# Mutating a minibinder against glutathione peroxidase

Target, glutathione peroxidase: MAASSTATSVHDFIVKDASGKDVDLSTYKGKVLLIVNVASQCGLTNSNYTELAQLYEKYKDQGFEILAFPCNQFGGQEPGTNEEIVQFACTRFKAEYPIFDKVDVNGSNAAPIYKFLKSSKGGLFGDSIKWNFSKFLVDKEGRVVDRYAPTTSPLSIEKDIKKLLGSS

Starting binder: NRRKEELRRFFKEQQYRLQLRLFRAIKENVKRVQERFGLSKEEARELLMAGISLIMQGFIEASKRIVEAVQ

A model of the two together, with the target as the first chain:
Amino acid sequence: MAASSTATSVHDFIVKDASGKDVDLSTYKGKVLLIVNVASQCGLTNSNYTELAQLYEKYKDQGFEILAFPCNQFGGQEPGTNEEIVQFACTRFKAEYPIFDKVDVNGSNAAPIYKFLKSSKGGLFGDSIKWNFSKFLVDKEGRVVDRYAPTTSPLSIEKDIKKLLGSS
Amino acid sequence: NRRKEELRRFFKEQQYRLQLRLFRAIKENVKRVQERFGLSKEEARELLMAGISLIMQGFIEASKRIVEAVQ
């Protein structure tokens, strides 16, 4: 089951992978995480997937991980099946990081992990996710440390990632 | 029906192009918004993105109404 309302860490959550199997996020303890809601048909798709691949290639062996959650809530820009979504990201952009089961990120049916992310780092204009490619940065202890708008490029987050990777 | 499908494709294309223009406008206005409201760069982006989200939702809703009105 999903973690309780007393959750203090992303590590307290269980999510579904692309095949529908449970993944306990406690397996990511000790890693710096970038958590991103993704879509294959957005104007931001090509630039974000390209830069995410660059970040992952550079930092994956230093304890950095990307957790991608497909979401169809913004303009219907992620209509495909999990298999189609993974194929697109992997084949076109070499997305070698985990891509999970498609989720809602807003509304009553939002995935518990997204309810936690939003409550941990709200936005100036409310906590809701505003569009595709919103990003949350998570430290090695599973705490949400920063939130970035869709138009904030993945490479612009690199300094913050390095800072978290260098801290013990 | 063929006409509805053509309109759906047309509006999907217009939605995509509108997104690109709006995202570019964020880049052009971030500093001005920061200075005007005393916000960090990331806060300014989030404020502008909230406005874009509302505009996009409105465009999508209006497009659906036009498509459904077609015989």
């Amino acid at each position: 089951m999903a973690a309780s309302s007393t959750a203090t860490s992303v590590h307290d959550f269980i999510v579904k992978d692309a095949s529908g199997k449970d993944v306990d996020l406690s397996t990511y303890k000790g890693k710096v995480l970038l958590i991103v809601n993704v879509a294959s048909q957005c104007g931001l798709t090509n630039s974000n997937y390209t830069e995410l691949a660059q970040l992952y290639e550079k930092y994956k062996d230093q304890g950095f991980e990307i957790l991608a959650f497909p979401c169809n809530q913004f303009g219907g820009q992620e209509p495909g099946t999990n298999e189609e979504i993974v194929q697109f990201a992997c084949t076109r952009f070499k997305a070698e990081y985990p891509i999970f089961d498609k989720v809602d990120v807003n509304g009553s049916n939002a995935a518990p992990i997204y309810k936690f992310l939003k409550s941990s780092k709200g936005g100036l204009f409310g906590d809701s996710i505003k569009w595709n490619f919103s990003k949350f940065l998570v430290d090695k202890e599973g705490r949400v440390v920063d939130r970035y708008a869709p138009t904030t490029s993945p490479l612009s987050i690199e300094k913050d990632i390095k800072k978290l990777l260098g801290s013990s | 029906n063929r006409r509805k499908e053509e309109l759906r494709r047309f509006f999907k294309e217009q939605q995509y192009r509108l997104q690109l223009r709006l995202f570019r406008a964020i880049k052009e206005n971030v500093k001005r918004v920061q200075e005007r409201f005393g916000l960090s760069k990331e806060e300014a982006r989030e404020l502008l993105m909230a406005g874009i989200s509302l505009i996009m939702q409105g465009f999508i809703e209006a497009s659906k109404r036009i498509v459904e009105a077609v015989q």

All structures and binding effects here were computed, and none has been tested experimentally.

## Round 1: Y16F + F23Y + E46N

Y16F + F23Y + E46N in the binder was predicted to weaken binding greatly. Originally, Tyr16 lay against target Cys42 and Gly43, Phe23 against target Leu44, Trp131 and Thr151, and Glu46 formed salt bridges with target Lys130 and Arg147. The variant could not be placed reliably, leaving the cause unclear.

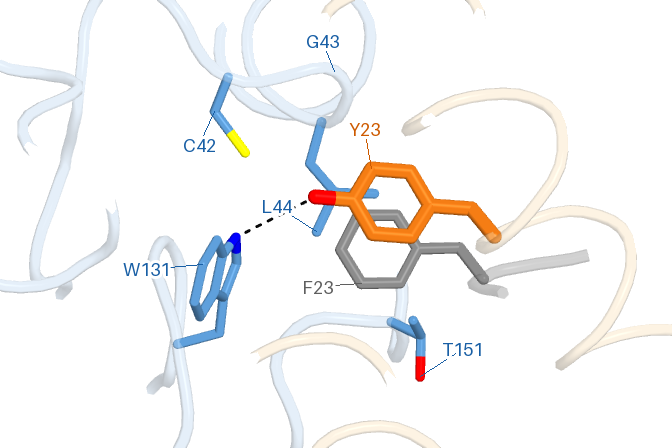
F23Y near target Leu44, Trp131 and Thr151, with the old side chain gray, the new one orange and target residues blue. Each close-up shows one of several predicted models, with close polar atoms joined by dashes; the description keeps to bonds found in a majority of the models.

## Round 2: Q15K + F23Y + L39K

The Q15K + F23Y + L39K variant showed much poorer predicted binding, with no dependable complex. Gln15 had only grazed the target, while loop residue Leu39 had touched target Leu124. Tyr23 recurred, suggesting that its hydroxyl suited the largely nonpolar site poorly, though the added lysines could also have mattered.

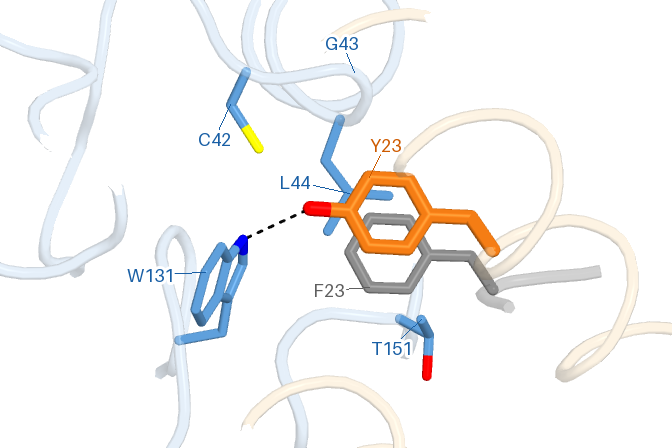
F23Y beside target Leu44 and Trp131.

## Round 3: Q19E + F23L + K27P + R45A

The Q19E + F23L + K27P + R45A variant was predicted to bind about as well as the incumbent, which stayed. Glu19 added a hydrogen bond to target Trp131, Leu23 kept only target Leu44, and Ala45 lost arginine's hydrogen bond to target Thr152. Position 27 made no steady contact either way. Gains and losses may have cancelled.

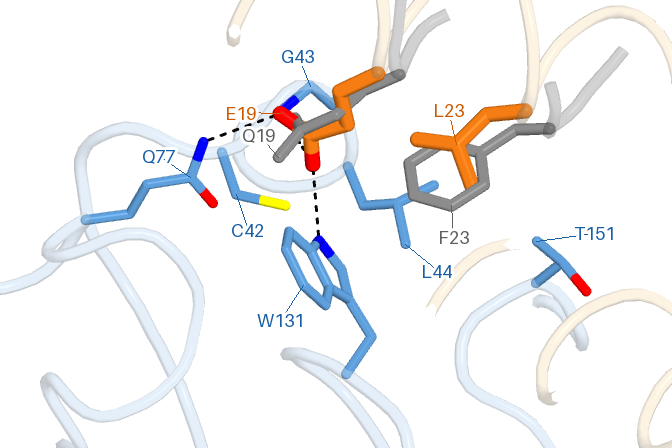
Q19E and F23L with target Gly43, Leu44, Gln77 and Trp131.

## Round 4: K27F + E43D + L47F

The binder bearing K27F + E43D + L47F outperformed the incumbent in predicted binding and replaced it. Phe27, on helix 1, reached target Thr151, and Phe47, on helix 2, settled against target Phe125. Asp43 made no steady contact. The rings plausibly buried more nonpolar surface, although binder Phe23, Ala50 and Ser53 each lost some packing.

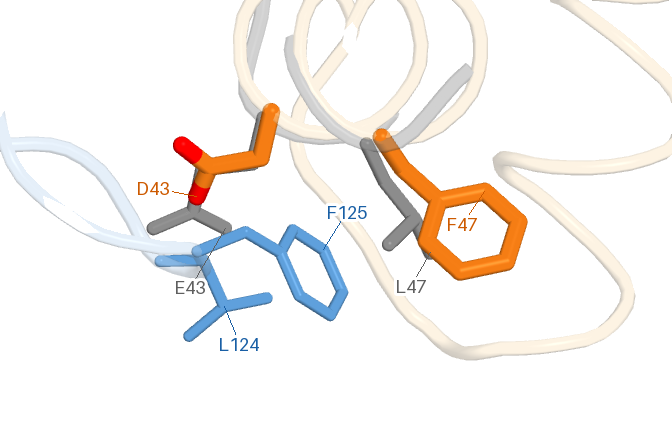
L47F and E43D near target Leu124 and Phe125.

## Round 5: E42M

Our model estimated that E42M sharply diminished binding. Glu42, on helix 2, had hydrogen-bonded to target Thr152 and the backbone of target Ala149. Methionine retained only the packing against target Tyr148. This lone mutation suggested that the carboxylate was an anchor that a nonpolar chain could not replace.

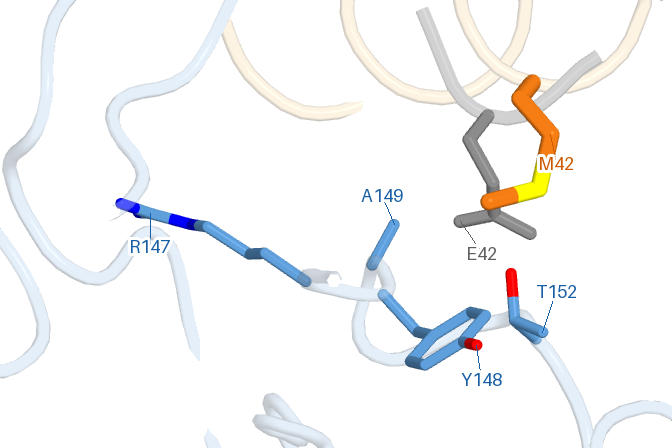
E42M with target Tyr148, Ala149 and Thr152.

## Round 6: Q19G

For the Q19G variant, the predicted strength of binding grew, making it the incumbent. Glycine gave up hydrogen bonds to target Gln77 and the Gly43 backbone. Meanwhile, binder Gln15 gained contact with target Gly75, and binder Glu46 a salt bridge with target Lys130. Removing the side chain may have let the helices seat better.

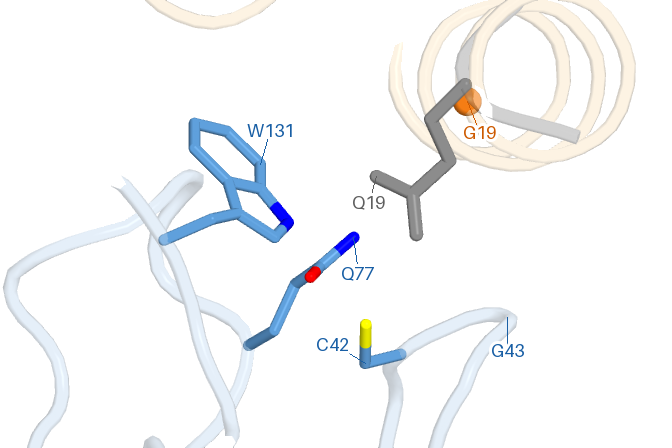
Q19G near target Gly43, Gln77 and Trp131.

## Round 7: Y16F + F23I + F47Y + I60F

Y16F + F23I + F47Y + I60F was predicted to weaken binding severely. Phe16 and Tyr47 preserved their contacts, and Phe60 gained target Gly75 and Gly76. Ile23 kept target Leu44 but lost Cys42, Gly43 and Trp131. That loss was a suspect, although Leu23 had been tolerated with similarly few contacts.

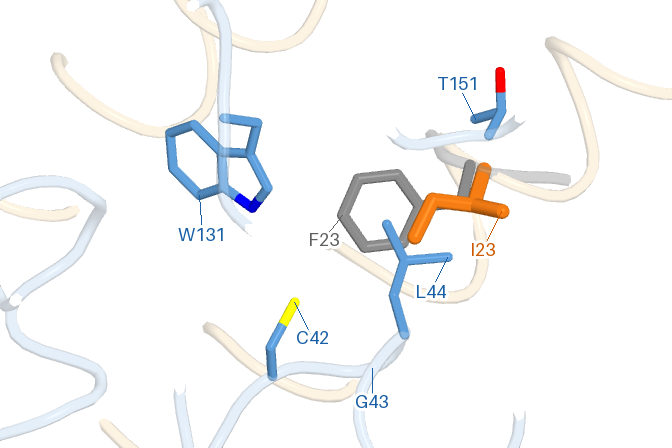
F23I with target Cys42, Gly43, Leu44 and Trp131.

## Round 8: I26L + E42Q + I60M

The I26L + E42Q + I60M variant showed far poorer predicted binding. Leu26 still touched target Thr151, and Met60 reached target Gly75. Gln42, despite resembling glutamate in shape, lost the hydrogen bonds to target Ala149 and Thr152. A neutral amide may have been too weak an acceptor.

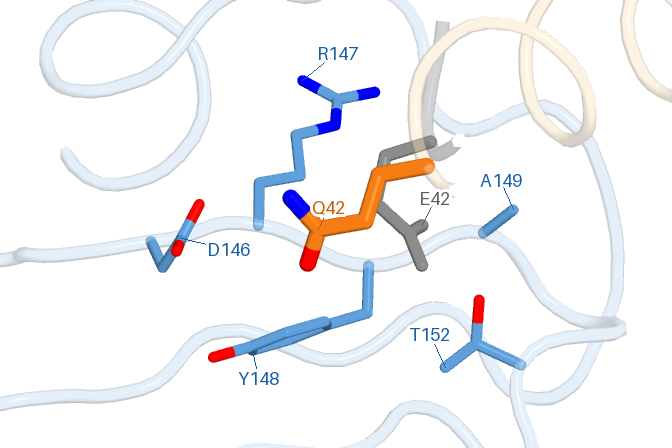
E42Q with target Tyr148, Ala149 and Thr152.

## Round 9: R45E

The R45E variant was predicted to be a much worse binder than the incumbent and had no credible placement. Arg45 had rested against target Ala149 and hydrogen-bonded to target Thr152. Since alanine had been tolerated in round 3, a negative charge near binder Glu42 was perhaps more damaging than the missing bond.

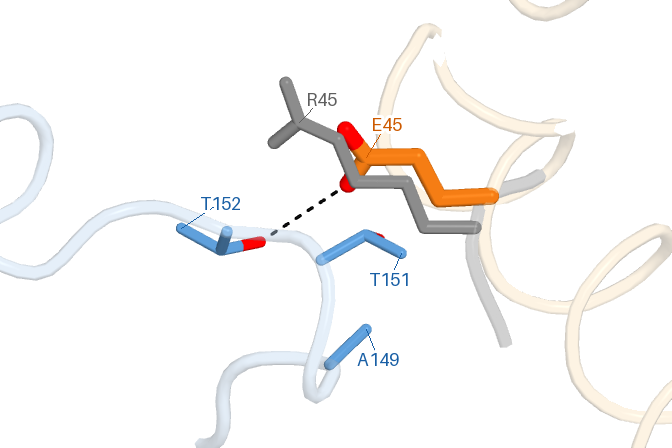
R45E near target Ala149, Thr151 and Thr152.

## Round 10: Y16L + F47L + M56F

The binder bearing Y16L + F47L + M56F fell far below the incumbent in predicted binding. Leu47 and Phe56 still met target Phe125 and Trp131, respectively, but Leu16 only brushed target Cys42 and Gly43. Binder Gln15 and Ser53 also lost hydrogen bonds to the target backbone. A flat ring at 16 may have covered that loop better.

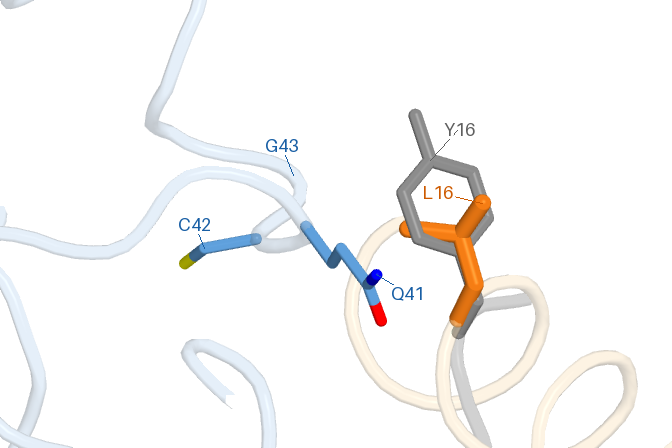
Y16L with target Gln41, Cys42 and Gly43.

## Round 11: L39N + E42D + E46P

Our model estimated that L39N + E42D + E46P greatly diminished binding, and it found no reliable complex. The mutations replaced a nonpolar contact with target Phe125, shortened the anchor at 42 and removed the charge paired with target Lys130. Proline could also have distorted helix 2.

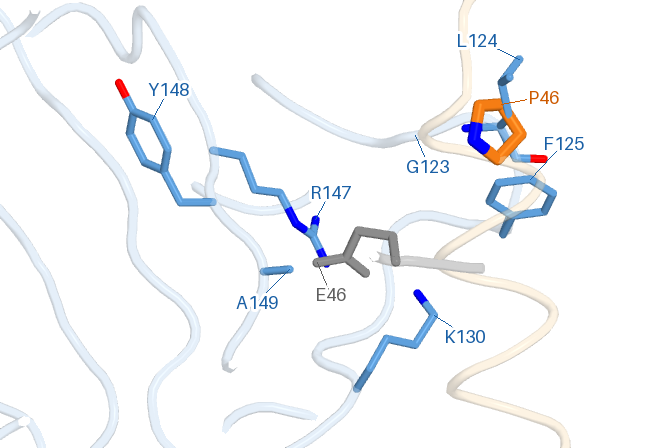
E46P near target Lys130 and Ala149, with the variant laid onto the earlier design's pose.

## Round 12: K12Y + D43V + S53W

For the K12Y + D43V + S53W variant, predicted binding strength shrank drastically, and its position was uncertain. In the incumbent, Lys12 hydrogen-bonded to target Gln41, Asp43 touched target Leu124, and Ser53 bonded to the target Lys130 backbone. Tryptophan may have been too bulky for that close approach.

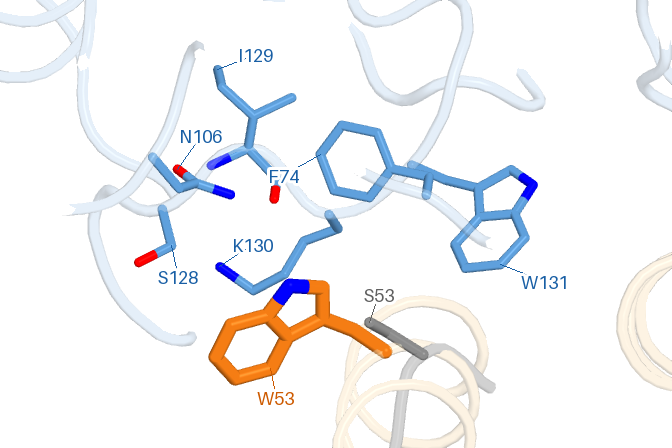
S53W near target Ile129, Lys130 and Trp131.

## Round 13: Y16H + L20D + E42D + A50S

Y16H + L20D + E42D + A50S was predicted to weaken binding greatly, leaving no trustworthy complex. Tyr16 and Leu20 had covered target Gly43, and Ala50 had touched target Lys130. All three became more polar, while the shorter Asp42 may have been unable to reach glutamate's partners.

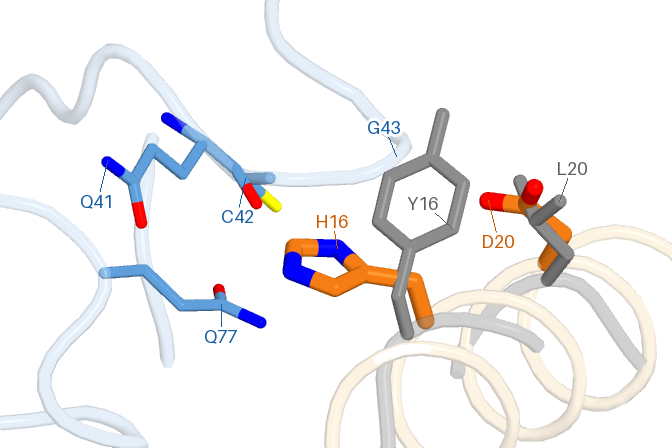
Y16H and L20D near target Cys42 and Gly43.

## Round 14: L20N + I26V + E46D + A50S

The L20N + I26V + E46D + A50S variant showed better predicted binding and became the incumbent. Asp46 traded the salt bridge with target Lys130 for contact with target Gly123 and a hydrogen bond to the Leu124 backbone. Val26 kept target Thr151, which binder Phe23 regained, while Asn20 and Ser50 only skimmed the target. The new backbone bond may have helped, but no mutation was tested alone.

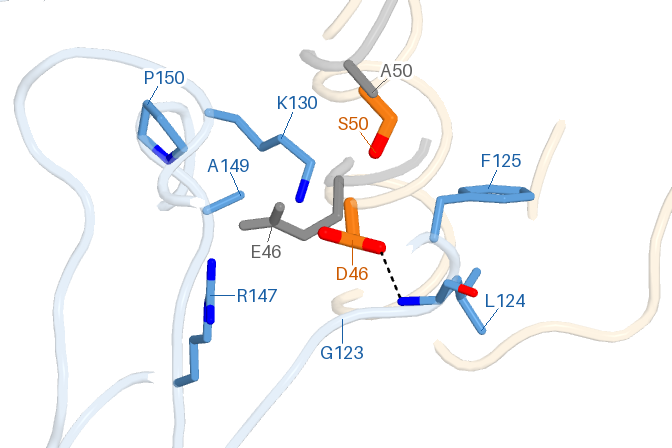
E46D and A50S with target Gly123, Leu124, Phe125 and Lys130.

## Round 15: R45V

The R45V variant was predicted to be a worse binder than the incumbent. Valine lost the hydrogen bond to target Thr152, and binder Glu42 lost both of its hydrogen bonds. Arginine may have helped position that anchor, though the result with alanine suggested it was not indispensable.

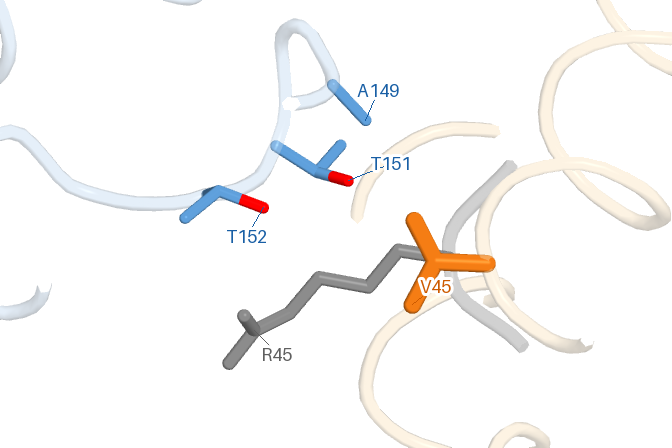
R45V near target Ala149, Thr151 and Thr152.

## Round 16: F23Y + F27M + M49F + S53T

The binder bearing F23Y + F27M + M49F + S53T badly underperformed the incumbent in predicted binding and could not be placed with confidence. Phe27 had touched target Thr151, and Met49 had fitted against target Lys130, Trp131 and Pro150. A rigid ring at 49 or branching at 53 could have crowded the interface, and Tyr23 was again a suspect.

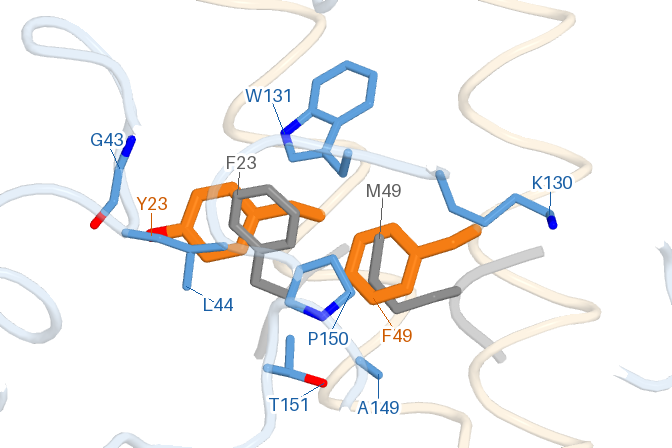
M49F and F23Y with target Leu44, Lys130, Trp131 and Pro150.

## Round 17: Y16V + E42N + F47I

Our model estimated that Y16V + E42N + F47I strongly diminished binding. Val16 lost target Cys42 and Gly43, and Asn42 bonded to the target Arg147 backbone instead of Ala149 and Thr152. Ile47 touched target Leu124 as well as Phe125, apparently without compensating.

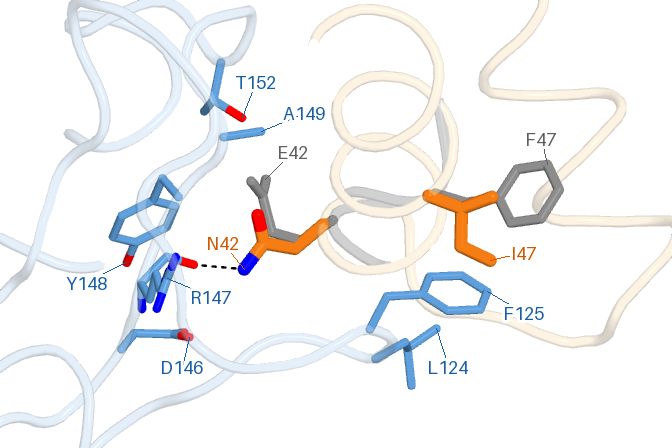
E42N and F47I with target Leu124, Phe125, Arg147 and Tyr148.

## Round 18: K12R

For the K12R variant, the predicted strength of binding stayed about the same, and the incumbent remained. Lys12 had only grazed target Gln41 and Gly76, and arginine made no steady contact, so this position probably contributed little.

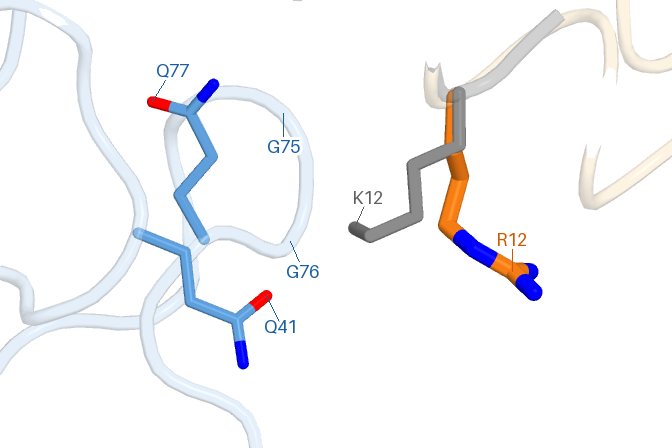
K12R near target Gln41 and Gly76.

## What the target wants from a binder

The best design came from round 14 and was predicted to bind far better than the starting binder. It carried Q19G + L20N + I26V + K27F + E43D + E46D + L47F + A50S.

Final binder: NRRKEELRRFFKEQQYRLGNRLFRAVFENVKRVQERFGLSKEDARDFLMSGISLIMQGFIEASKRIVEAVQ

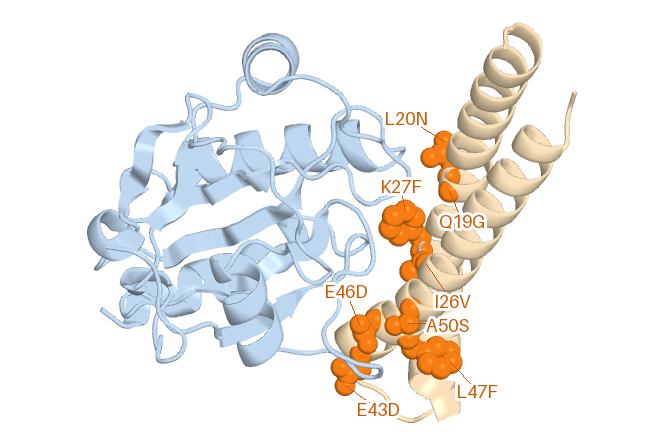
The final complex, with the target pale blue, the binder pale orange and the side chains that differ from the start as orange spheres.

The predictions favored glutamate at binder position 42, hydrogen-bonded to target Ala149 and Thr152, with Arg45 alongside. They also favored glycine at 19 over a glutamine that made more contacts. Each of these choices had support from a single mutation.

Combined mutations gave less certain support for binder aromatics: Tyr16 over target Cys42 and Gly43, Phe23 against Leu44 and Trp131, Phe27 on Thr151, and Phe47 on Phe125. Flexible binder Met49 and Met56 covered target Trp131, while the short polar Asp46 and Ser53 bonded to the target backbone at Leu124 and Lys130.

The predictions argued against replacing Glu42, even conservatively, and against glutamate or valine at 45. More tentatively, they disfavored tyrosine at 23, aliphatic residues at 16, proline at 46 and anything larger than serine at 53.